Substitutions in a minibinder against a CPXCG motif-containing protein

The target is a CPXCG motif-containing cysteine-rich protein from Gammaproteobacteria.

Target sequence: MEALHEHAIDCPYCGEPMTILVDPSEPQQEYIEDCQICCQPMVVSVQQDWQGDIEVSVRSENDA

Starting binder sequence: DPNAEVELEVDRKNHRLRVVVEVNGVEYDFVLRFTYDPKRPRRYTMISPDGKSALLVKQKDNDLKVIFIDENGNVVTEDFVLPQ

Predicted starting complex, target first:
């Protein structure tokens, strides 16, 4: 098993900065992780570019 | 792993999951805010307070897979089936 990669993000609901852990063996995925500060469901998007770099973003489920 | 033990304590009403991992006599205690929904797979991650160990919990249907990685790269994995 590869080590988990740390990614800094800001919660889209409460704005608090935090670090989440991403499994690099599963690129190109989208899943829900609850914010450990406000408990709101964050949609985590993991994408790997053609150079192999992992890009991670988060958004709210109800972002309009 | 015969030298590792994982205990799980689920409190759905309070949205808490406690995971206790014991490896070679060392105990790691994680408390996560957690919303259990078997219809919507989720993941939870947490770094230990000293920054050296990590926990990943994957939830799908009624299954939880707990993955713990210590500072030396040792991996402990345990599967649980939750009721309902």
């Amino acid at each position: 098993m590869e080590a988990l990669h740390e990614h800094a993000i800001d919660c889209p609901y409460c704005g608090e900065p935090m670090t989440i852990l991403v499994d690099p063996s599963e690129p190109q995925q989208e899943y829900i992780e609850d914010c450990q500060i406000c408990c709101q469901p964050m949609v985590v998007s993991v994408q790997q570019d053609w150079q192999g770099d992992i890009e991670v973003s988060v958004r709210s489920e109800n972002d309009a | 792993d015969p030298n590792a033990e994982v205990e799980l304590e689920v409190d759905r009403k309070n949205h808490r999951l406690r995971v206790v991992v014991e490896v070679n006599g060392v105990e790691y205690d994680f408390v996560l805010r957690f919303t259990y929904d078997p219809k919507r797979p989720r993941r939870y991650t947490m770094i230990s307070p000293d920054g050296k160990s990590a926990l990943l919990v994957k939830q799908k249907d009624n299954d939880l897979k707990v993955i713990f990685i210590d500072e030396n790269g040792n991996v402990v994995t345990e599967d649980f089936v939750l009721p309902q």

All structures and changes in binding described here come from computation, and none has been measured.

In round 1, after R33->A, the binder is predicted to show about the same affinity as the starting design, which remains the incumbent. Binder R33, on strand 3, lies against target Q36 and C39. Alanine gives up the C39 contact but still meets Q36 and keeps the backbone hydrogen bond to it, so the long, charged side chain appears dispensable.

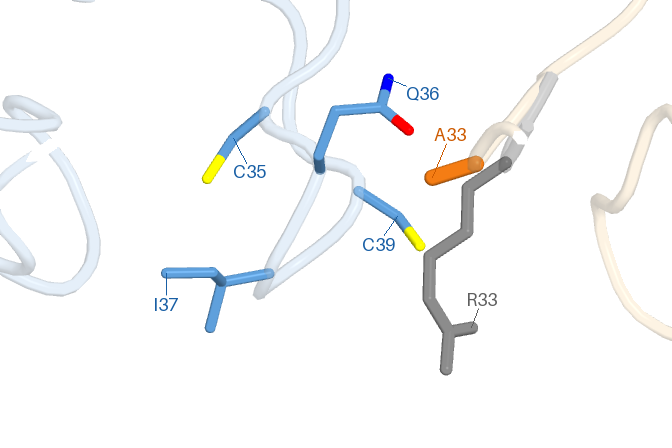
R33->A is shown with target C35, Q36, I37 and C39, with the old side chain in gray, the new one in orange and target residues in blue. Dashes in these pictures mark polar contacts in a single prediction; the discussion ignores those that don't recur across predictions.

In round 2, the R33->L variant's predicted grip on the target is no tighter or looser than before. Leucine preserves the contacts with target Q36 and C39 as well as the backbone hydrogen bond. An aliphatic side chain seems to serve as well as arginine here, and the incumbent stands.

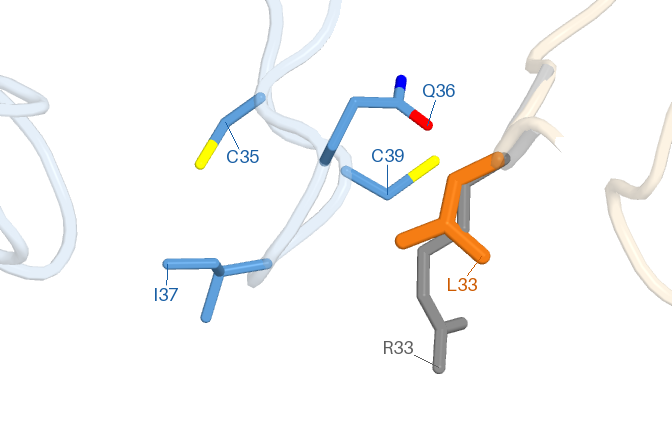
R33->L is shown with target C35, Q36, I37 and C39.

If the binder is edited by L55->F + K58->Q, as in round 3, it is expected to bind less strongly. Binder position 55 only grazes target L21 with either side chain. Binder K58, on strand 5, forms salt bridges with target D23 and E26, whereas neutral glutamine finds no lasting partner. Binder R33 also stops packing against target Q36. The lost charge pairing is a plausible cause, although the substitutions are not tested separately, and both are dropped.

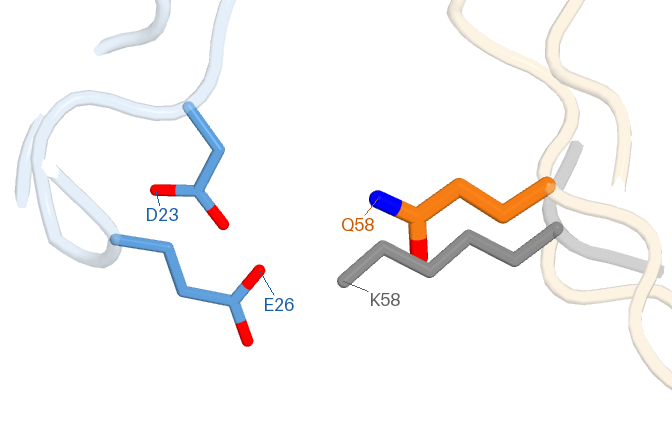
K58->Q is shown with target D23 and E26.

Round 4 alters the binder by L32->H + I47->S + I67->L, and its modeled grip stays about as it was. On strand 4, the small serine loses the contacts of binder I47 with target E6, T19 and L21. Meanwhile, binder L67 reaches target L4, and H32, like the leucine before it, only brushes target Q36. Elsewhere, a backbone hydrogen bond to target I32 appears while hydrogen bonds to target Q36 and D34 disappear. Gains and losses may cancel, and the incumbent is retained.

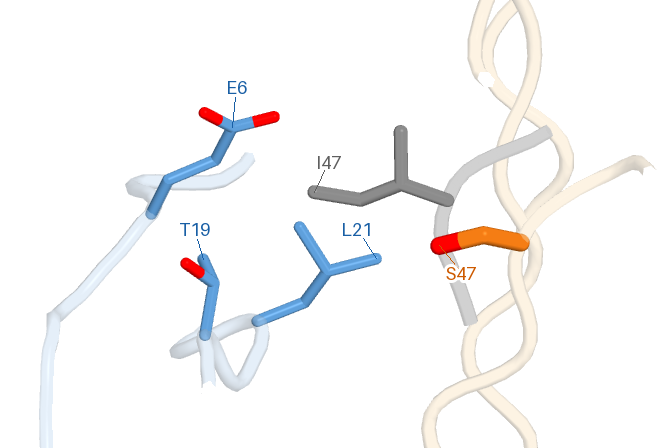
I47->S is shown with target E6, T19 and L21.

The modeled complex in round 5 suggests that I47->W leaves binding essentially unchanged. Tryptophan still covers target E6 and L21 and adds a hydrogen bond to E6, but it loses target T19, and binder T45 no longer packs against target E33. The larger side chain is accommodated without evident benefit and is not carried forward.

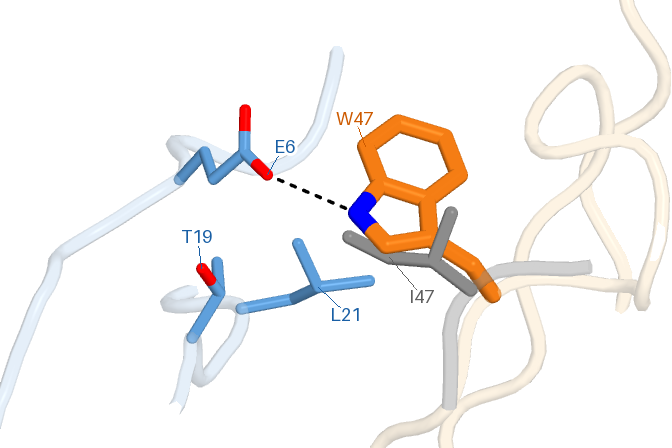
I47->W is shown with target E6, T19 and L21.

After L32->Y + F34->W + T45->F in round 6, the binder shows a predicted loss in affinity, and the incumbent stays. The variant cannot be placed reliably on the target, so its contacts are unknown. Of the replaced binder residues, L32 and F34 have little or no contact, whereas T45 hydrogen-bonds to target E33 and the backbone of target L21. Removing its hydroxyl may be costly, but any of the three bulky rings could be responsible.

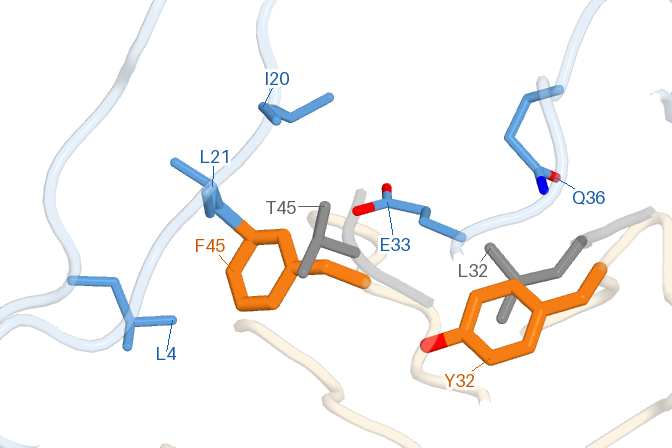
T45->F and L32->Y are shown with target L4, I20, L21, E33 and Q36.

In round 7, the R33->F + P41->V + I69->F variant's computed grip is tighter than before. Binder F33 rests on target D34 and C39 and keeps the backbone bond to target Q36, while F69 touches target M1 as well as L4. Binder V41, in a loop, lies against target Y31 and forms a backbone hydrogen bond with target I32, which binder R40 now also contacts. Valine has the amide hydrogen that proline lacks and may pair more readily with this target strand, but no single substitution can be credited. The variant becomes the incumbent.

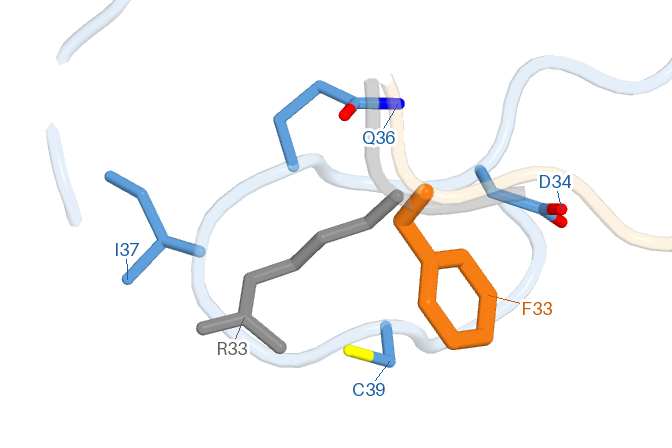
R33->F is shown with target D34, Q36, I37 and C39.

If this incumbent is edited by L32->P + F33->M, as in round 8, it is predicted to bind less strongly. Proline loses the contact that binder L32 now makes with target Q36, and methionine retains only a glancing contact with target D34. The hydrogen bonds from binder T35 and Y44 to target D34 also vanish. Proline generally fits strands poorly and may distort strand 3, though the loss of the aromatic ring could also matter. Neither substitution is kept.

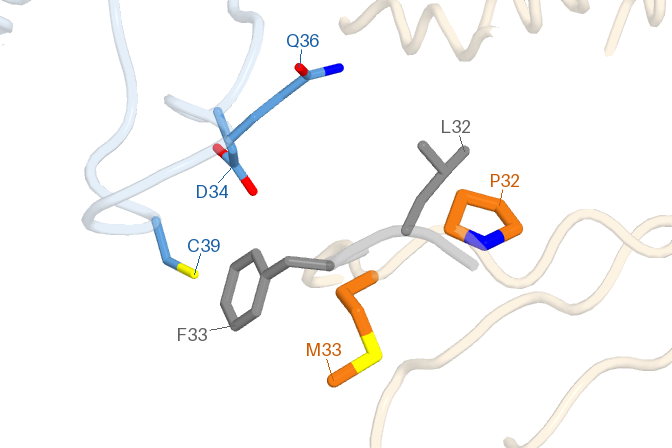
F33->M and L32->P are shown with target D34, Q36 and C39.

In round 9, the binder is altered by F69->A, and its predicted grip is thereby tightened. Alanine, on strand 6, keeps the contact with target M1 and gives up target L4. Binder T45, M46 and L56 gain contacts with target I20, Q36 and L21, respectively, while I47 leaves target L21 and T35 loses a backbone bond to target D34. The smaller side chain may let neighboring strands settle against the target, and the result suggests that F69 did not drive the gain in round 7. A69 is carried forward.

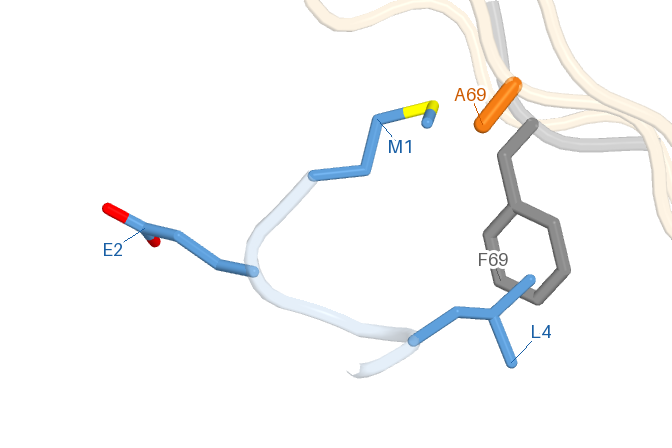
F69->A is shown with target M1, E2 and L4.

The modeled complex in round 10 suggests that T35->V + V41->P makes no appreciable difference to binding. Valine cannot reproduce the side-chain hydrogen bond from binder T35 to target D34, and proline gives up both the packing against target Y31 and the backbone bond with target I32. These losses do not explain the even result. The incumbent is unchanged.

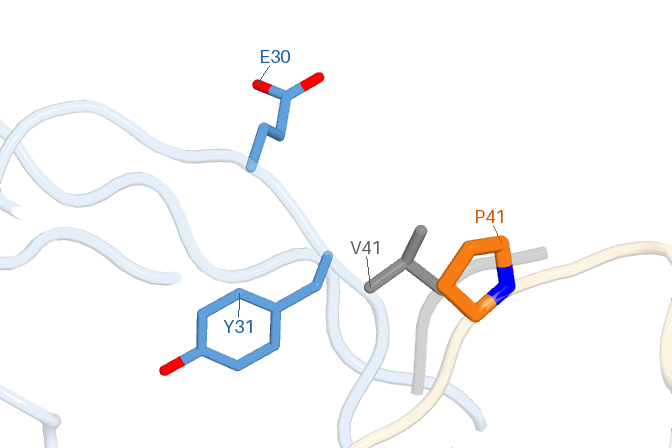
V41->P is shown with target E30 and Y31.

After V41->L in round 11, the binder is expected to match the incumbent in affinity. Leucine makes the same contact with target Y31 and the same backbone bond with target I32, although binder Y44 loses its hydrogen bond to target D34. The extra carbon appears to add nothing, and V41 stays.

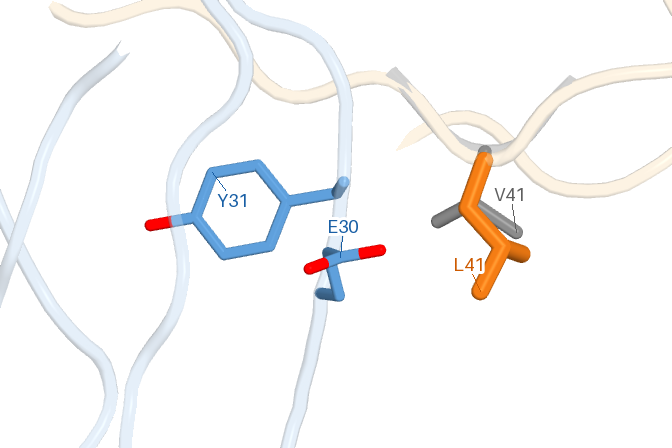
V41->L is shown with target E30 and Y31.

In round 12, the T35->I variant's predicted grip is tighter than before. Isoleucine in this binder loop gives up threonine's hydrogen bond to target D34 and scarcely reaches that residue. The contacts do not account for the gain, though they agree with round 10 in suggesting that the bond is expendable. I35 joins the incumbent.

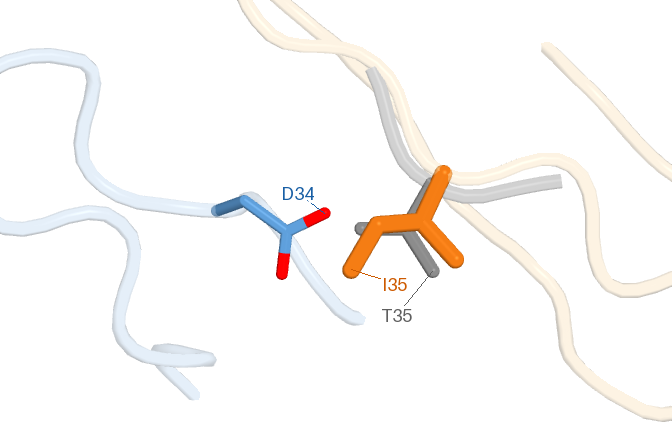
T35->I is shown with target D34.

If the binder is edited by L32->R, as in round 13, it is predicted to bind more strongly. Where leucine only skims target Q36, arginine lies against it, forms a salt bridge with target E33 and hydrogen-bonds to the backbone of target D34. Binder T45 gains a backbone bond to target Q36 as F33 loses one. Binder I47 and A54 come against target L21, while Y44 releases target D34. A long, positive side chain probably suits this acidic strand because it offers both reach and complementary charge. R32 is carried forward.

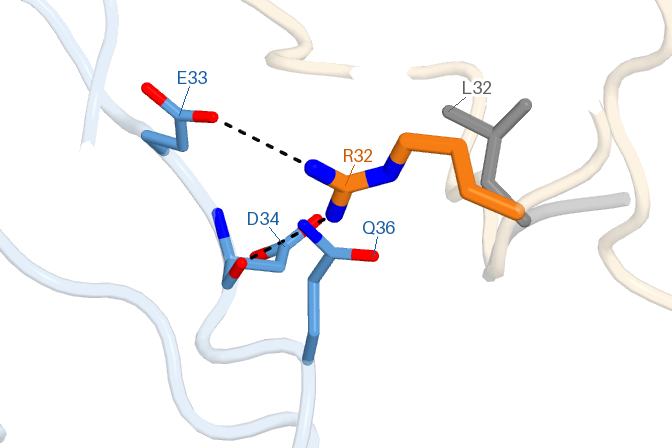
L32->R is shown with target E33, D34 and Q36.

Round 14 alters the binder by F33->V + L56->A + A69->L, and its modeled grip is greatly loosened. Binder V33 keeps target C39 but loses D34, and A56 keeps target L21 but loses L4. Binder L69 presses against target L4 and L21, where alanine lightly touched target A3 and L4. Binder R32 also loses its salt bridge to target E33, and both R32 and T45 let go of target Q36. Bulk at binder position 69 may shift the interface, consistent with round 9, but the two truncations could equally contribute. The incumbent is retained.

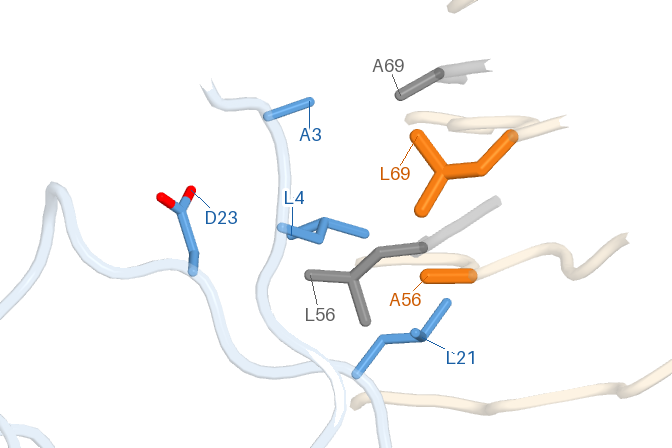
L56->A and A69->L are shown with target A3, L4, L21 and D23.

The modeled complex in round 15 suggests that D1->G + T45->S tightens binding. Binder position 1 has no stable target contact before or after. Serine reproduces threonine's interactions, sitting against target I20 and L21 and hydrogen-bonding to target E33, Q36 and the L21 backbone. The contacts therefore leave the gain unexplained. Removing a methyl group may ease a close fit, or removing a negative charge may help near an acidic target. Both substitutions enter the incumbent.

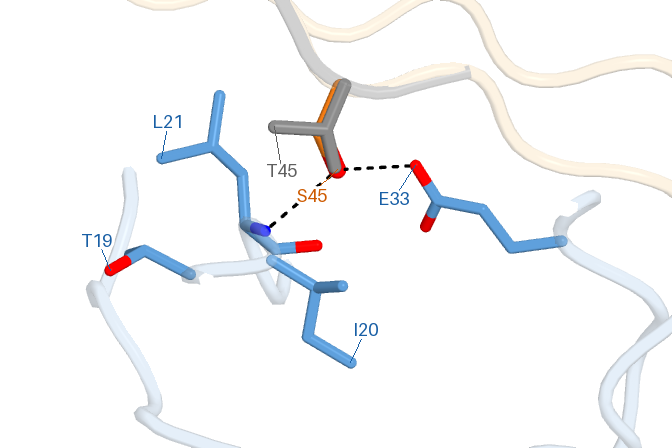
T45->S is shown with target T19, I20, L21 and E33.

After S45->V in round 16, the binder shows a large predicted loss in affinity. Valine still touches target L21 but loses target I20 and all of serine's hydrogen bonds to the target. Binder R32 also disengages from target E33, D34 and Q36. Since threonine has nearly the shape of valine and supports these interactions, the missing hydroxyl is the likely cause. S45 is retained.

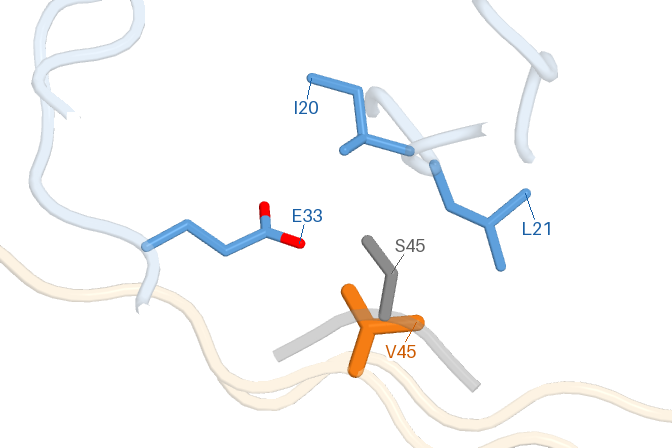
S45->V is shown with target I20, L21 and E33.

The best design overall is that of round 15, which is predicted to bind far better than the start and differs from it by D1->G + L32->R + R33->F + T35->I + P41->V + T45->S + I69->A.

Final binder sequence: GPNAEVELEVDRKNHRLRVVVEVNGVEYDFVRFFIYDPKRVRRYSMISPDGKSALLVKQKDNDLKVIFADENGNVVTEDFVLPQ

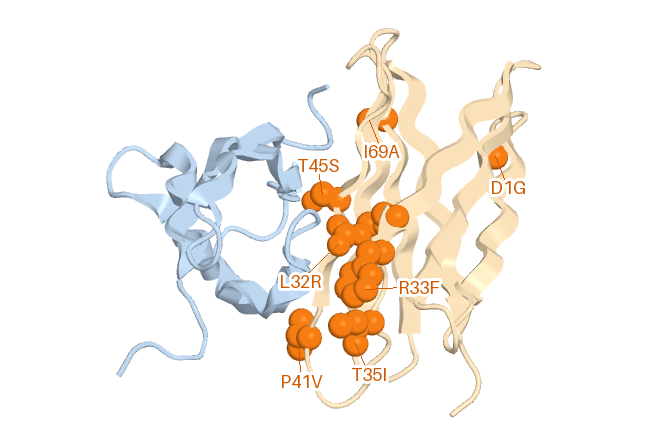
The final complex is shown with the target in pale blue, the binder in pale orange and the side chains that differ from the start as orange spheres.

The predictions favor a binder that pairs its backbone with the target strand around I32 and meets the acidic surface with positive charge. In the confidently modeled final interface, binder V41 and R43 supply the backbone pairing. Salt bridges join binder R32 to target E33, R40 to target E61, R42 to target D34, R43 to target E26, and K58 to target D23 and E26. The best-supported side-chain preferences are arginine at binder position 32 and a small hydroxyl-bearing residue at 45, both engaging target E33.

Around these polar contacts, the predictions favor nonpolar packing, with binder F33 against target C39, V41 against target Y31, and I47, A54, L56 and I67 over the patch around target L4 and L21. Alanine is preferred to phenylalanine at binder position 69 and isoleucine to threonine at 35, while 33, 41 and 47 tolerate several side chains. The clearest change to avoid is removal of the hydroxyl at 45. On the weaker evidence of combined substitutions, the predictions also disfavor proline at 32, loss of the charge at 58, aromatic bulk at 32, 34 and 45 together, and trimming 33 and 56 while enlarging 69.